# Fitting a minibinder to a Fido domain surface

How can a small helical protein cover a nonpolar patch while satisfying the polar groups around it? This site on a Fido domain-containing protein sets phenylalanine and isoleucines among acidic side chains, serines and a glycine-containing loop.

Target sequence: MRYLSISEVFELHDRIISSSGGLRGIRDINALESAVNQPRQTFDQKDLYPDIVTKAAAICFSLVMNHPFVDGNKRVGHAAMETFLILNGYEIISSVDEQERVMLELAAGKMSRINFSEWLNNHISHISG

Starting binder: DKLDELLHKLIKAVRHYQKNPDEKEKVAEKLEKIFKKAIKAIKENDDIGENEIFFKFVKAIFETFFGDAGEEAKKAFEQFEKDFEKVMRRKRRQ

Predicted starting complex, target first:
Amino acid sequence: MRYLSISEVFELHDRIISSSGGLRGIRDINALESAVNQPRQTFDQKDLYPDIVTKAAAICFSLVMNHPFVDGNKRVGHAAMETFLILNGYEIISSVDEQERVMLELAAGKMSRINFSEWLNNHISHISG
Amino acid sequence: DKLDELLHKLIKAVRHYQKNPDEKEKVAEKLEKIFKKAIKAIKENDDIGENEIFFKFVKAIFETFFGDAGEEAKKAFEQFEKDFEKVMRRKRRQ
């Protein structure tokens, strides 16, 4: 299991702002640390997010909803999810437009953590080597 | 890795300073220790890109959360900047 570090998430955000615009800066460092750490959370000594899909959805959901950056939280949440999946041998199988629609619904508070995980589970494929 | 451990220590220092904003001397001492350890870790880390993003992250944290921490904290960060530039000049020549 390959997790993203806090440095790697910061790098993704830095690259996103540099390439596609927006305001730089960290709004809430505790929110950032919490979001990056979410896929590792346990309850009663068991993973709260037991598989690659639920872990990928968890980092995305938490980055979007915790609002750790001044700007670009939706974009970095999406990028972190994609990067986590690729590093663990998976890719999202859904059009760019559908992914944007889902990310907008998520950011608007219209999707639960569970519903977002279910969507991702239905739109993922193992990367052919 | 060592750089990520130092980032977590820096984040703990942010939390402590937010709860204890009058402890400016203690915060400056903590930052100086973190920055000195960071320079040692950067010297041992050959990934130039990783070192550069670490520096950007530390700078963002310092400017956002320690901008009012006083002259000693500012001097510690300025020394860290100088040390970082010196180390990275050497690495880029290799």
């Amino acid at each position: 299991m390959r997790y993203l570090s806090i440095s790697e998430v910061f790098e993704l955000h830095d690259r996103i702002i540099s390439s596609s615009g927006g305001l730089r800066g960290i709004r809430d460092i505790n929110a950032l640390e919490s979001a990056v750490n979410q896929p590792r959370q346990t309850f009663d000594q068991k993973d709260l997010y037991p598989d690659i899909v639920t872990k990928a959805a968890a980092i995305c959901f938490s980055l979007v909803m915790n609002h750790p950056f001044v700007d670009g939280n939706k974009r970095v949440g999406h990028a972190a999810m994609e990067t986590f999946l690729i590093l663990n041998g998976y890719e999202i199988i859904s059009s760019v437009d559908e992914q944007e629609r889902v990310m907008l619904e998520l950011a608007a508070g219209k999707m639960s953590r569970i519903n977002f995980s279910e969507w991702l589970n239905n739109h993922i494929s193992h990367i052919s080597g | 890795d060592k750089l990520d451990e130092l980032l977590h220590k820096l984040i703990k220092a942010v939390r402590h300073y937010q709860k204890n904003p009058d402890e400016k001397e203690k915060v400056a001492e903590k930052l100086e220790k973190i920055f000195k350890k960071a320079i040692k870790a950067i010297k041992e880390n050959d990934d130039i890109g990783e070192n550069e993003i670490f520096f950007k992250f530390v700078k963002a944290i310092f400017e956002t959360f320690f901008g009012d921490a006083g002259e000693e904290a500012k001097k510690a960060f300025e020394q860290f900047e100088k040390d970082f530039e010196k180390v990275m000049r050497r690495k880029r020549r290799q």

Every structure and binding effect here is a computer prediction, with nothing measured. Each round changes the baseline, the best design so far.

## 1. L7M+I53H+K56I

True or false: L7M+I53H+K56I would favor binding. False; predicted binding is far worse, and the baseline stays.

In the baseline, binder Leu7 rests against target Ile6, while binder Ile53 covers target Phe10, Glu11 and Asp14. Binder Lys56 forms a salt bridge with that aspartate, which isoleucine cannot do. The variant has no reliable placement, and no single change can be blamed.

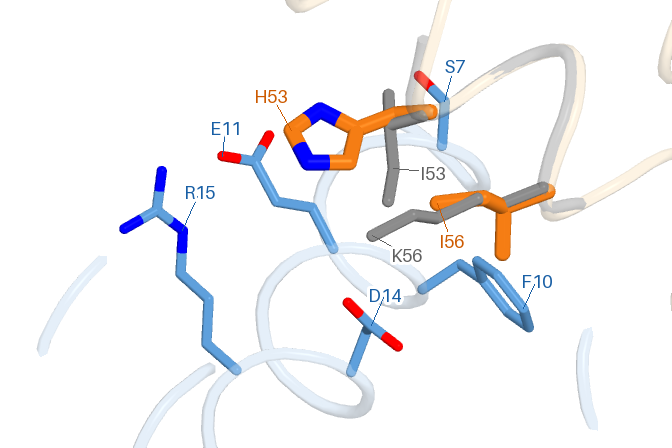
I53H+K56I near target Phe10, Glu11 and Asp14, with old side chains gray, new ones orange and target residues blue. Each close-up shows one of several predicted models, with close polar atoms joined by dashes; the discussion ignores those that don't recur across predictions.

## 2. D4N+R15P+F65P

Would D4N+R15P+F65P mature affinity? No, it erodes predicted affinity and is dropped.

The binder loses Asp4's hydrogen bond to target Ser7, Arg15's hydrogen bond and salt bridge to target Asn30 and Glu33, and Phe65's contact with target Ile26 and Ile29. Proline lacks a backbone NH, so it may also disturb helices 1 and 3.

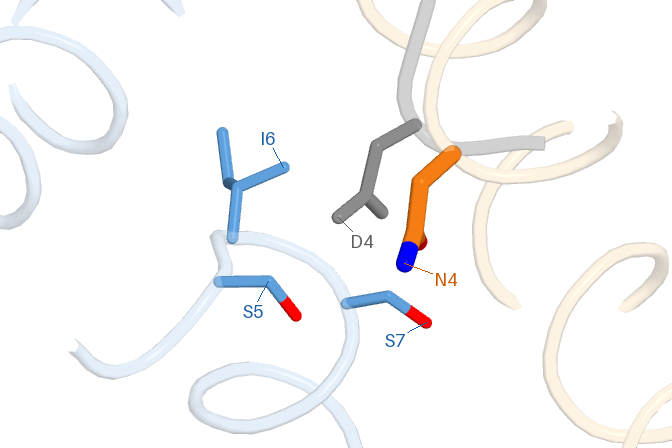
D4N beside target Ser5, Ile6 and Ser7.

## 3. D4Y+I53Y+K56Y

Is D4Y+I53Y+K56Y worth making? Probably not; binding is predicted to fall steeply.

No dependable pose emerges. Tyrosine cannot preserve the charge pair between binder Lys56 and target Asp14, and three new rings may crowd the interface. The baseline stands.

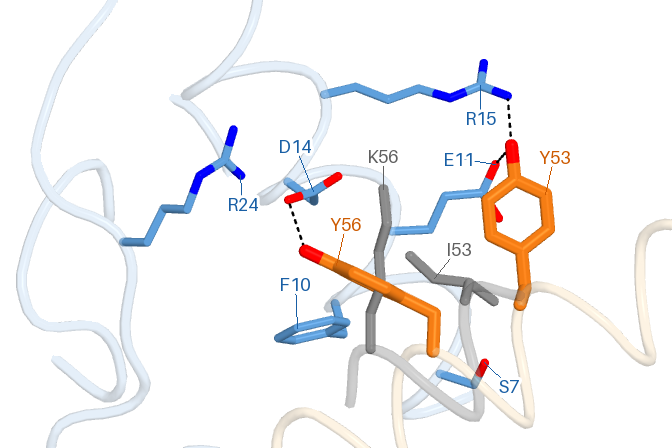
I53Y+K56Y near target Phe10, Glu11 and Asp14.

## 4. I11H+I53K+F57M

True or false: with I11H+I53K+F57M, the binder no longer matches the baseline. True, it is predicted to bind far less well and is discarded.

Binder Ile11 lies against target Ile29 and Glu33, and binder Phe57 spans the nonpolar patch, including target Ile6, Phe10 and Ile29. Removing that ring and making two nonpolar positions polar plausibly explains why the variant cannot be confidently placed.

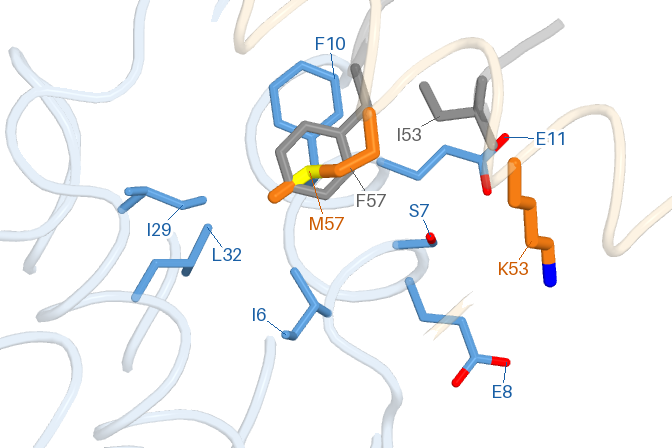
F57M+I53K near target Ile6, Phe10, Glu11 and Ile29.

## 5. T64Y

True or false: relative to the baseline, T64Y would favor binding. True, by prediction, and it becomes the baseline.

Binder Thr64 only grazes target Ile26, whereas tyrosine lies against both Gly25 and Ile26. Glycine leaves the loop's backbone accessible, which probably suits a broad side chain. Elsewhere, binder Lys56 gains a salt bridge to target Glu11, though binder Asp4 loses its hydrogen bond.

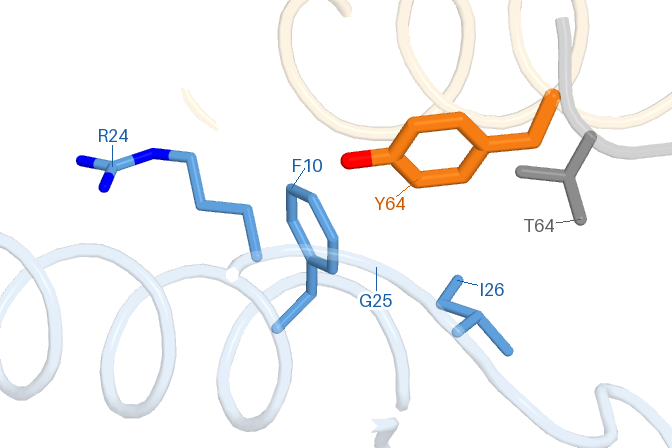
T64Y beside target Gly25 and Ile26.

## 6. D4E

Would D4E count as affinity maturing? No, computed affinity declines, so Asp4 stays.

Binder Asp4 just brushes target Ser5, while the longer glutamate hydrogen bonds to target Ser5 and Ser7. However, the binder loses Leu7's contact with target Ile6, Tyr64's with target Ile26, and the salt bridge to target Glu11. These losses may outweigh the new bonds.

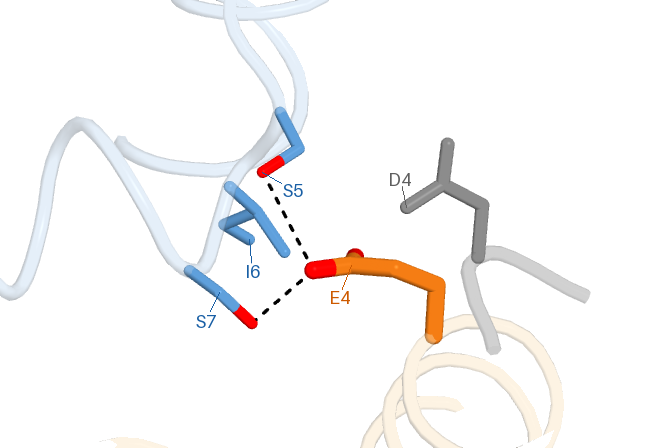
D4E beside target Ser5, Ile6 and Ser7.

## 7. I11V+I48L+Y64T

Is I11V+I48L+Y64T worthwhile? Probably not; weaker binding is expected, and the baseline holds.

Binder Val11 keeps isoleucine's contacts with target Ile29 and Glu33, and position 48 has no lasting target contact either way. Threonine at 64 gives up the loop packing gained in round 5, the likeliest cost.

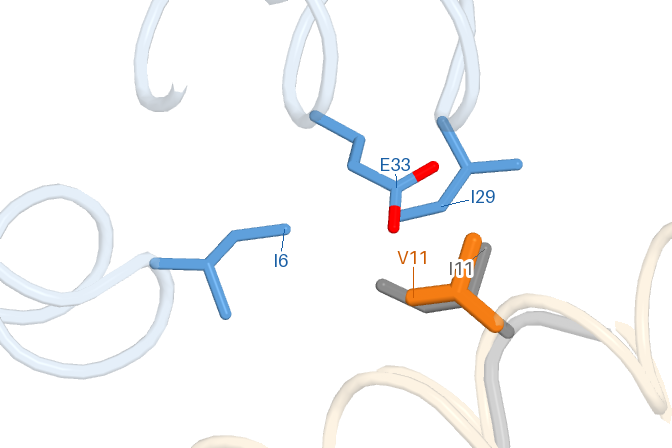
I11V near target Ile6, Ile29 and Glu33.

## 8. I11M

True or false: with I11M, the binder falls behind the baseline. True, modelled binding is far weaker, and Ile11 stays.

This change alone leaves no trustworthy pose. The space beside target Ile29 and Glu33 seems to suit a compact, branched side chain better than long, flexible methionine, although both are nonpolar.

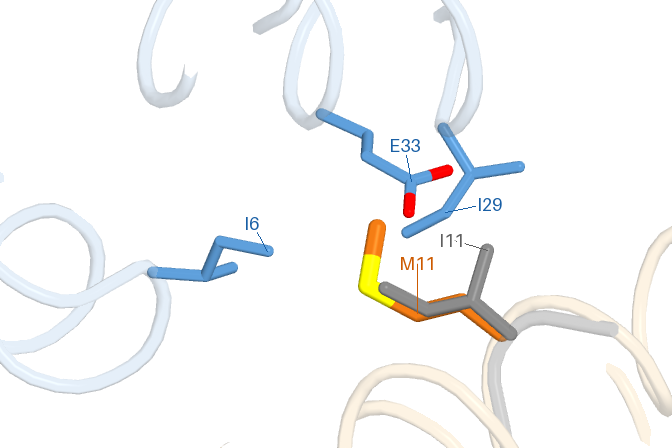
I11M near target Ile6, Ile29 and Glu33.

## 9. Y64N

True or false: Y64N would favor binding. False; it is predicted to disfavor binding, so Tyr64 remains.

Asparagine only skims target Gly25 and Ile26, probably being too short and polar to cover them. Binder Phe57 picks up contacts with target Ile26, Ile29 and Leu32, evidently without compensating.

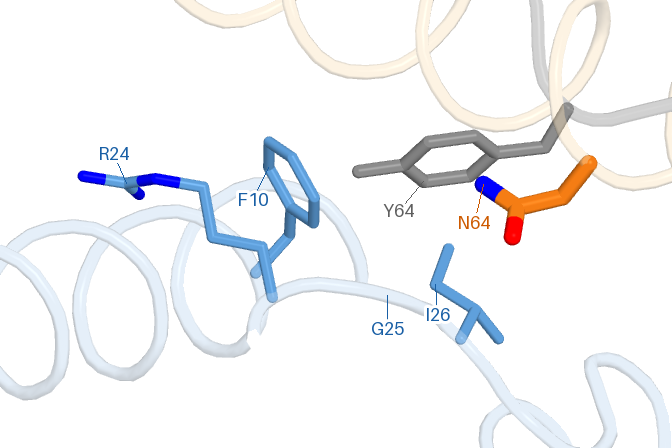
Y64N beside target Gly25 and Ile26.

## 10. D4L+I11Y+A60V

Would D4L+I11Y+A60V mature affinity? No, predicted affinity drops sharply, and the changes are discarded.

The variant's placement is uncertain. Given round 8, a large ring at binder position 11 is a natural suspect. Yet valine also enlarges binder Ala60 against target Phe10, and leucine offers target Ser5 no polar partner.

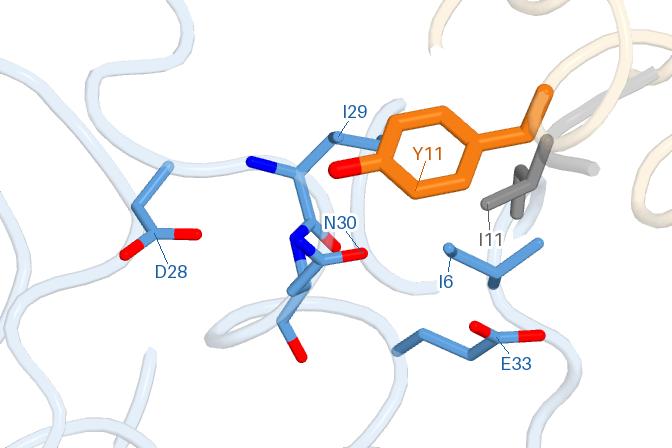
I11Y laid onto the earlier design's pose, near target Ile29, Asn30 and Glu33.

## 11. D4Q+F57W+I61Y

Is D4Q+F57W+I61Y worth making? Probably not; a large loss of binding is predicted.

In the baseline, which stays, binder Phe57 meets target Ile6, Ser7 and Phe10, and binder Ile61 meets target Ile29. Larger aromatics may overfill this central region, but without a credible pose their effects cannot be traced or separated from D4Q.

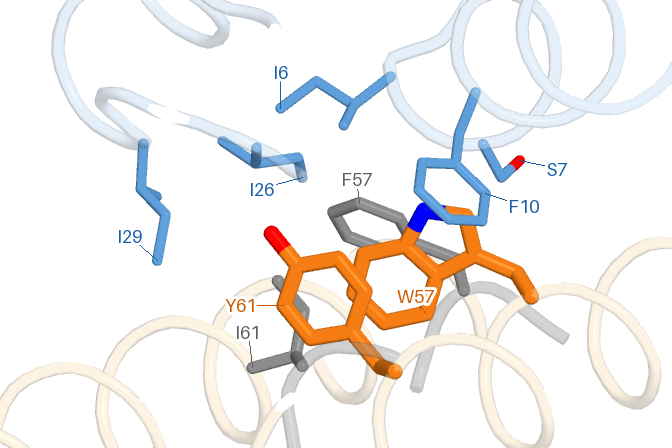
F57W+I61Y near target Ile6, Phe10 and Ile29.

## 12. F54V

True or false: with F54V, the binder no longer binds as well. True, it is predicted to bind far less well, and Phe54 is kept.

Binder Phe54 hardly reaches target Ser7, so its contacts do not explain why no reliable pose remains. The ring may instead support the binder's own fold.

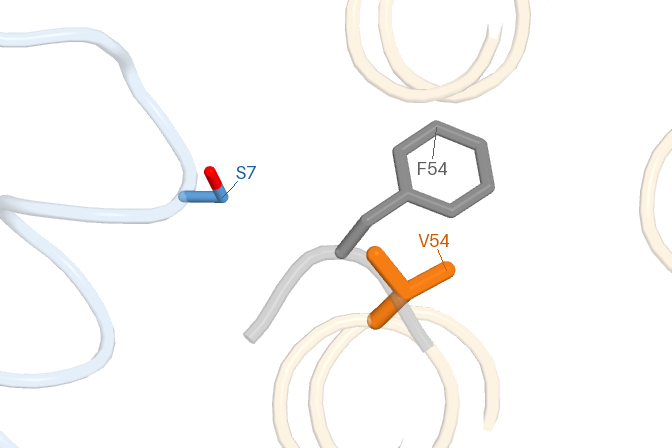
F54V near target Ser7.

## 13. F65L

True or false: F65L would favor binding. False; predicted binding is about the same, and the baseline is unchanged.

Leucine gives up binder Phe65's contacts with target Ile26 and Ile29, but binder Phe57 takes up both, amid other shifts. That exchange may make the ring at 65 dispensable.

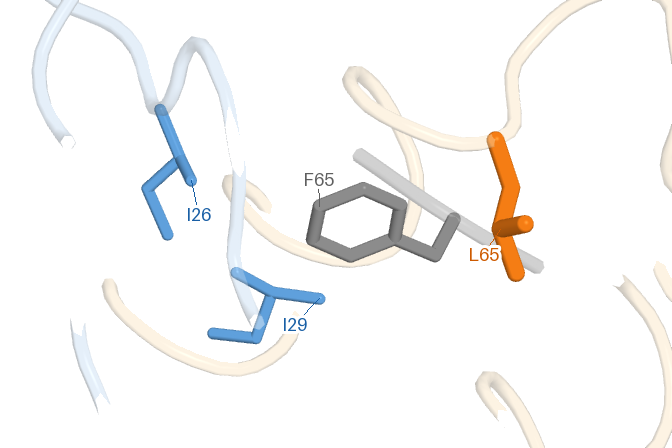
F65L near target Ile26 and Ile29.

## 14. A60Q+I61T+Y64L

Would A60Q+I61T+Y64L mature affinity? Yes, predicted affinity rises, and all three changes enter the baseline.

Binder Gln60 keeps alanine's contact with target Phe10, reaches target Gly25 and Ile26, and hydrogen bonds to the latter's backbone. Binder Thr61 still meets target Ile29, and binder Leu64 still covers target Ile26. An amide satisfying the loop's backbone is an appealing explanation, but no variant isolates it.

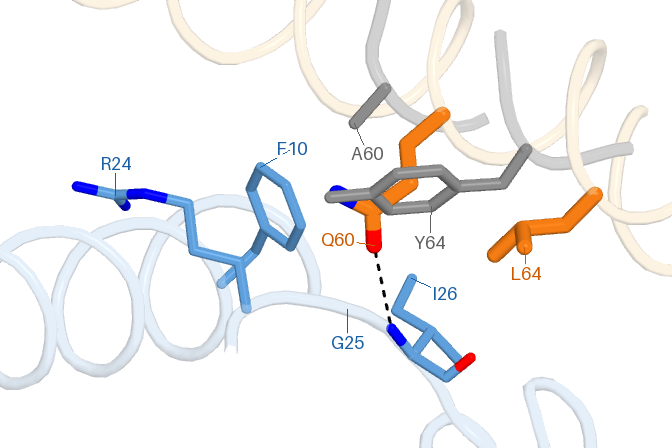
A60Q+Y64L near target Phe10, Gly25 and Ile26.

## 15. I11V

Is I11V worthwhile by itself? Probably, yes. A gain in binding is predicted, and it is carried forward.

Valine retains the contacts with target Ile29 and Glu33. Binder Leu7 regains target Ile6, although binder Gln60 stops packing against target Ile26. Trimming one carbon while keeping the branch may let helix 1 settle better. In round 7, different surroundings or the companion changes may have hidden this benefit.

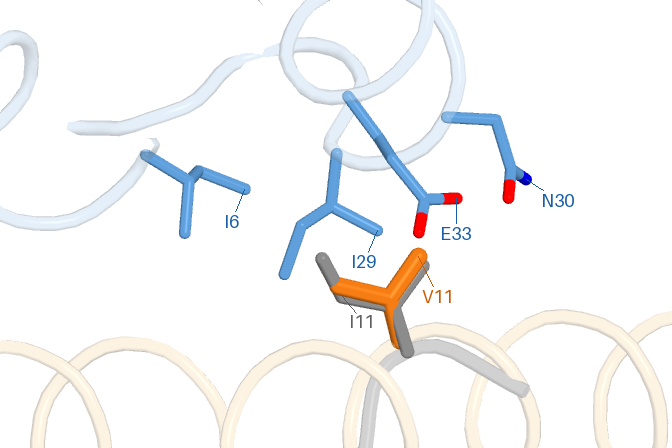
I11V near target Ile6, Ile29 and Glu33.

## 16. H8R+A38V+F65Y

True or false: with H8R+A38V+F65Y, the binder falls short of the baseline. True, modelled binding weakens, and the changes are dropped.

Binder His8 touches target Ile6 and hydrogen bonds to target Glu33; arginine scarcely reaches that glutamate despite its complementary charge. Binder Tyr65 gains a hydrogen bond to target Ile29's backbone but loses target Ile26. Binder position 38 stays off the interface. Any of the three could contribute.

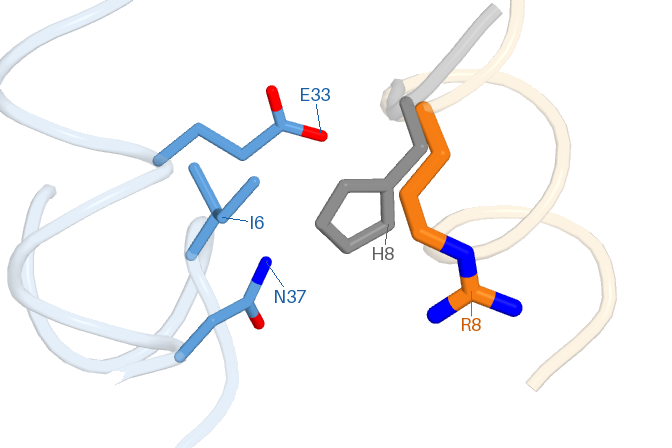
H8R near target Ile6, Glu33 and Asn37.

## 17. I53T+K56D+F65W

True or false: I53T+K56D+F65W would favor binding. False; it strongly disfavors predicted binding, and the baseline stands.

K56D removes the salt bridge to target Asp14 and puts a negative charge near an acidic surface, so repulsion is plausible. Meanwhile, binder position 53 shifts from target Glu11 to Phe10, and binder Trp65 retains only target Ile29.

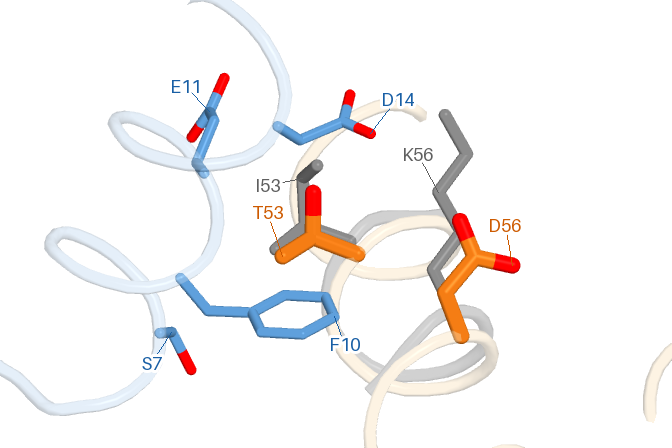
I53T+K56D near target Phe10, Glu11 and Asp14.

## 18. D4E+R15W+I53V

Would D4E+R15W+I53V mature affinity? No, it erodes computed affinity and is set aside.

Binder Trp15 trades arginine's polar bonds to target Asn30 and Glu33 for packing against target Ile26 and Ile29. Binder Glu4 hydrogen bonds to target Ser5 and Ser7, while binder Val53 loses contact. The whole pose differs, making individual effects hard to read.

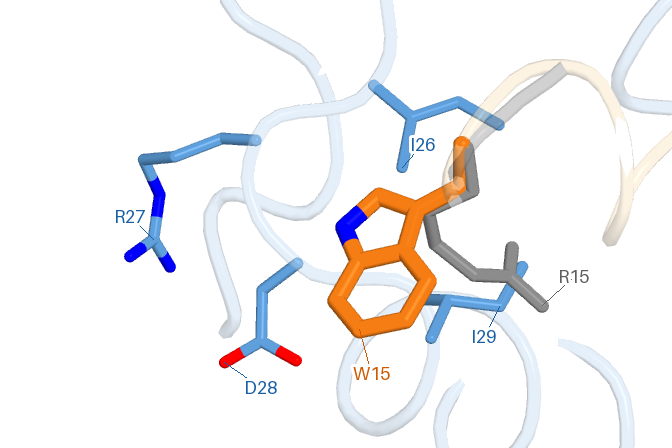
R15W near target Ile26 and Ile29, with the old binder laid onto the new pose.

## 19. D4E+K59E+F65I

Is D4E+K59E+F65I worth making? Probably, yes. Stronger binding is predicted, and it becomes the baseline.

Where aspartate made only glancing contact, binder Glu4 lies against target Ser5 and hydrogen bonds to target Ser7 and the Ile6 backbone. A carboxylate suits the start of a target helix, where NH groups are free. Binder Glu59 and Ile65 make no lasting contact, binder Leu64 gains target Ile29, and binder His8 releases target Glu33. Since D4E alone fared worse in round 6, the credit belongs to the combination on this baseline.

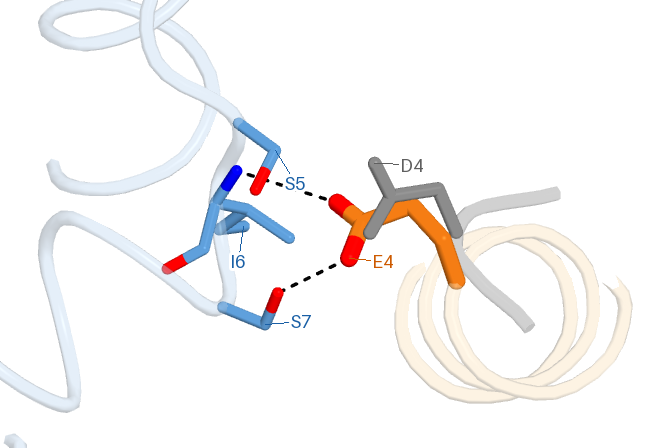
D4E beside target Ser5, Ile6 and Ser7.

## What the target asks of a binder

The best design carries D4E+I11V+K59E+A60Q+I61T+T64L+F65I. It is predicted to bind far better than the starting design, with a confidently modelled interface.

Final binder: DKLEELLHKLVKAVRHYQKNPDEKEKVAEKLEKIFKKAIKAIKENDDIGENEIFFKFVEQTFELIFGDAGEEAKKAFEQFEKDFEKVMRRKRRQ

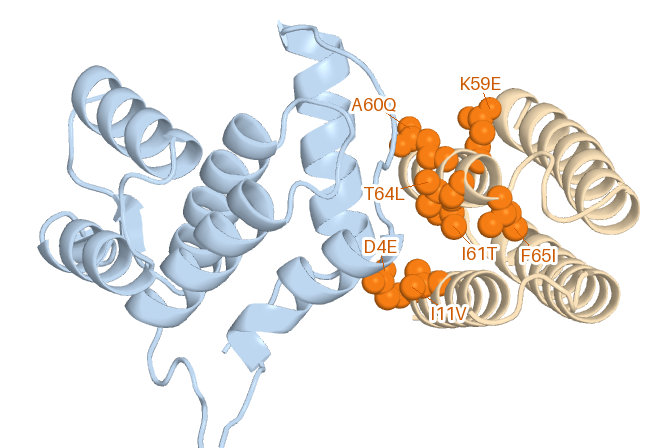
The final complex, with the target pale blue, the binder pale orange and side chains that differ from the start as orange spheres.

The predictions favor a closely fitted, mostly nonpolar center. Binder Phe57 covers target Ile6, Phe10 and Ile29, flanked by binder Leu7, Ile53, Thr61 and a small branched residue at 11, preferably valine. Against the target's Gly25 and Ile26 loop, they favor a sizable hydrophobic side chain at binder position 64, best as leucine together with Gln60 and Thr61.

Around that center, they favor keeping binder Arg15 and Lys56 positive, opposite target Glu33 and Asp14 respectively. Binder Glu4 can engage the target's serines, though its value depends on context, and binder position 65 need not touch the target.

The predictions argue against methionine at binder position 11, short polar residues at 64, and shrinking Phe54 to valine. Less certainly, since these came in groups, they also disfavor helix prolines, bigger rings at 57 and 61, and losing the positive charge at 56.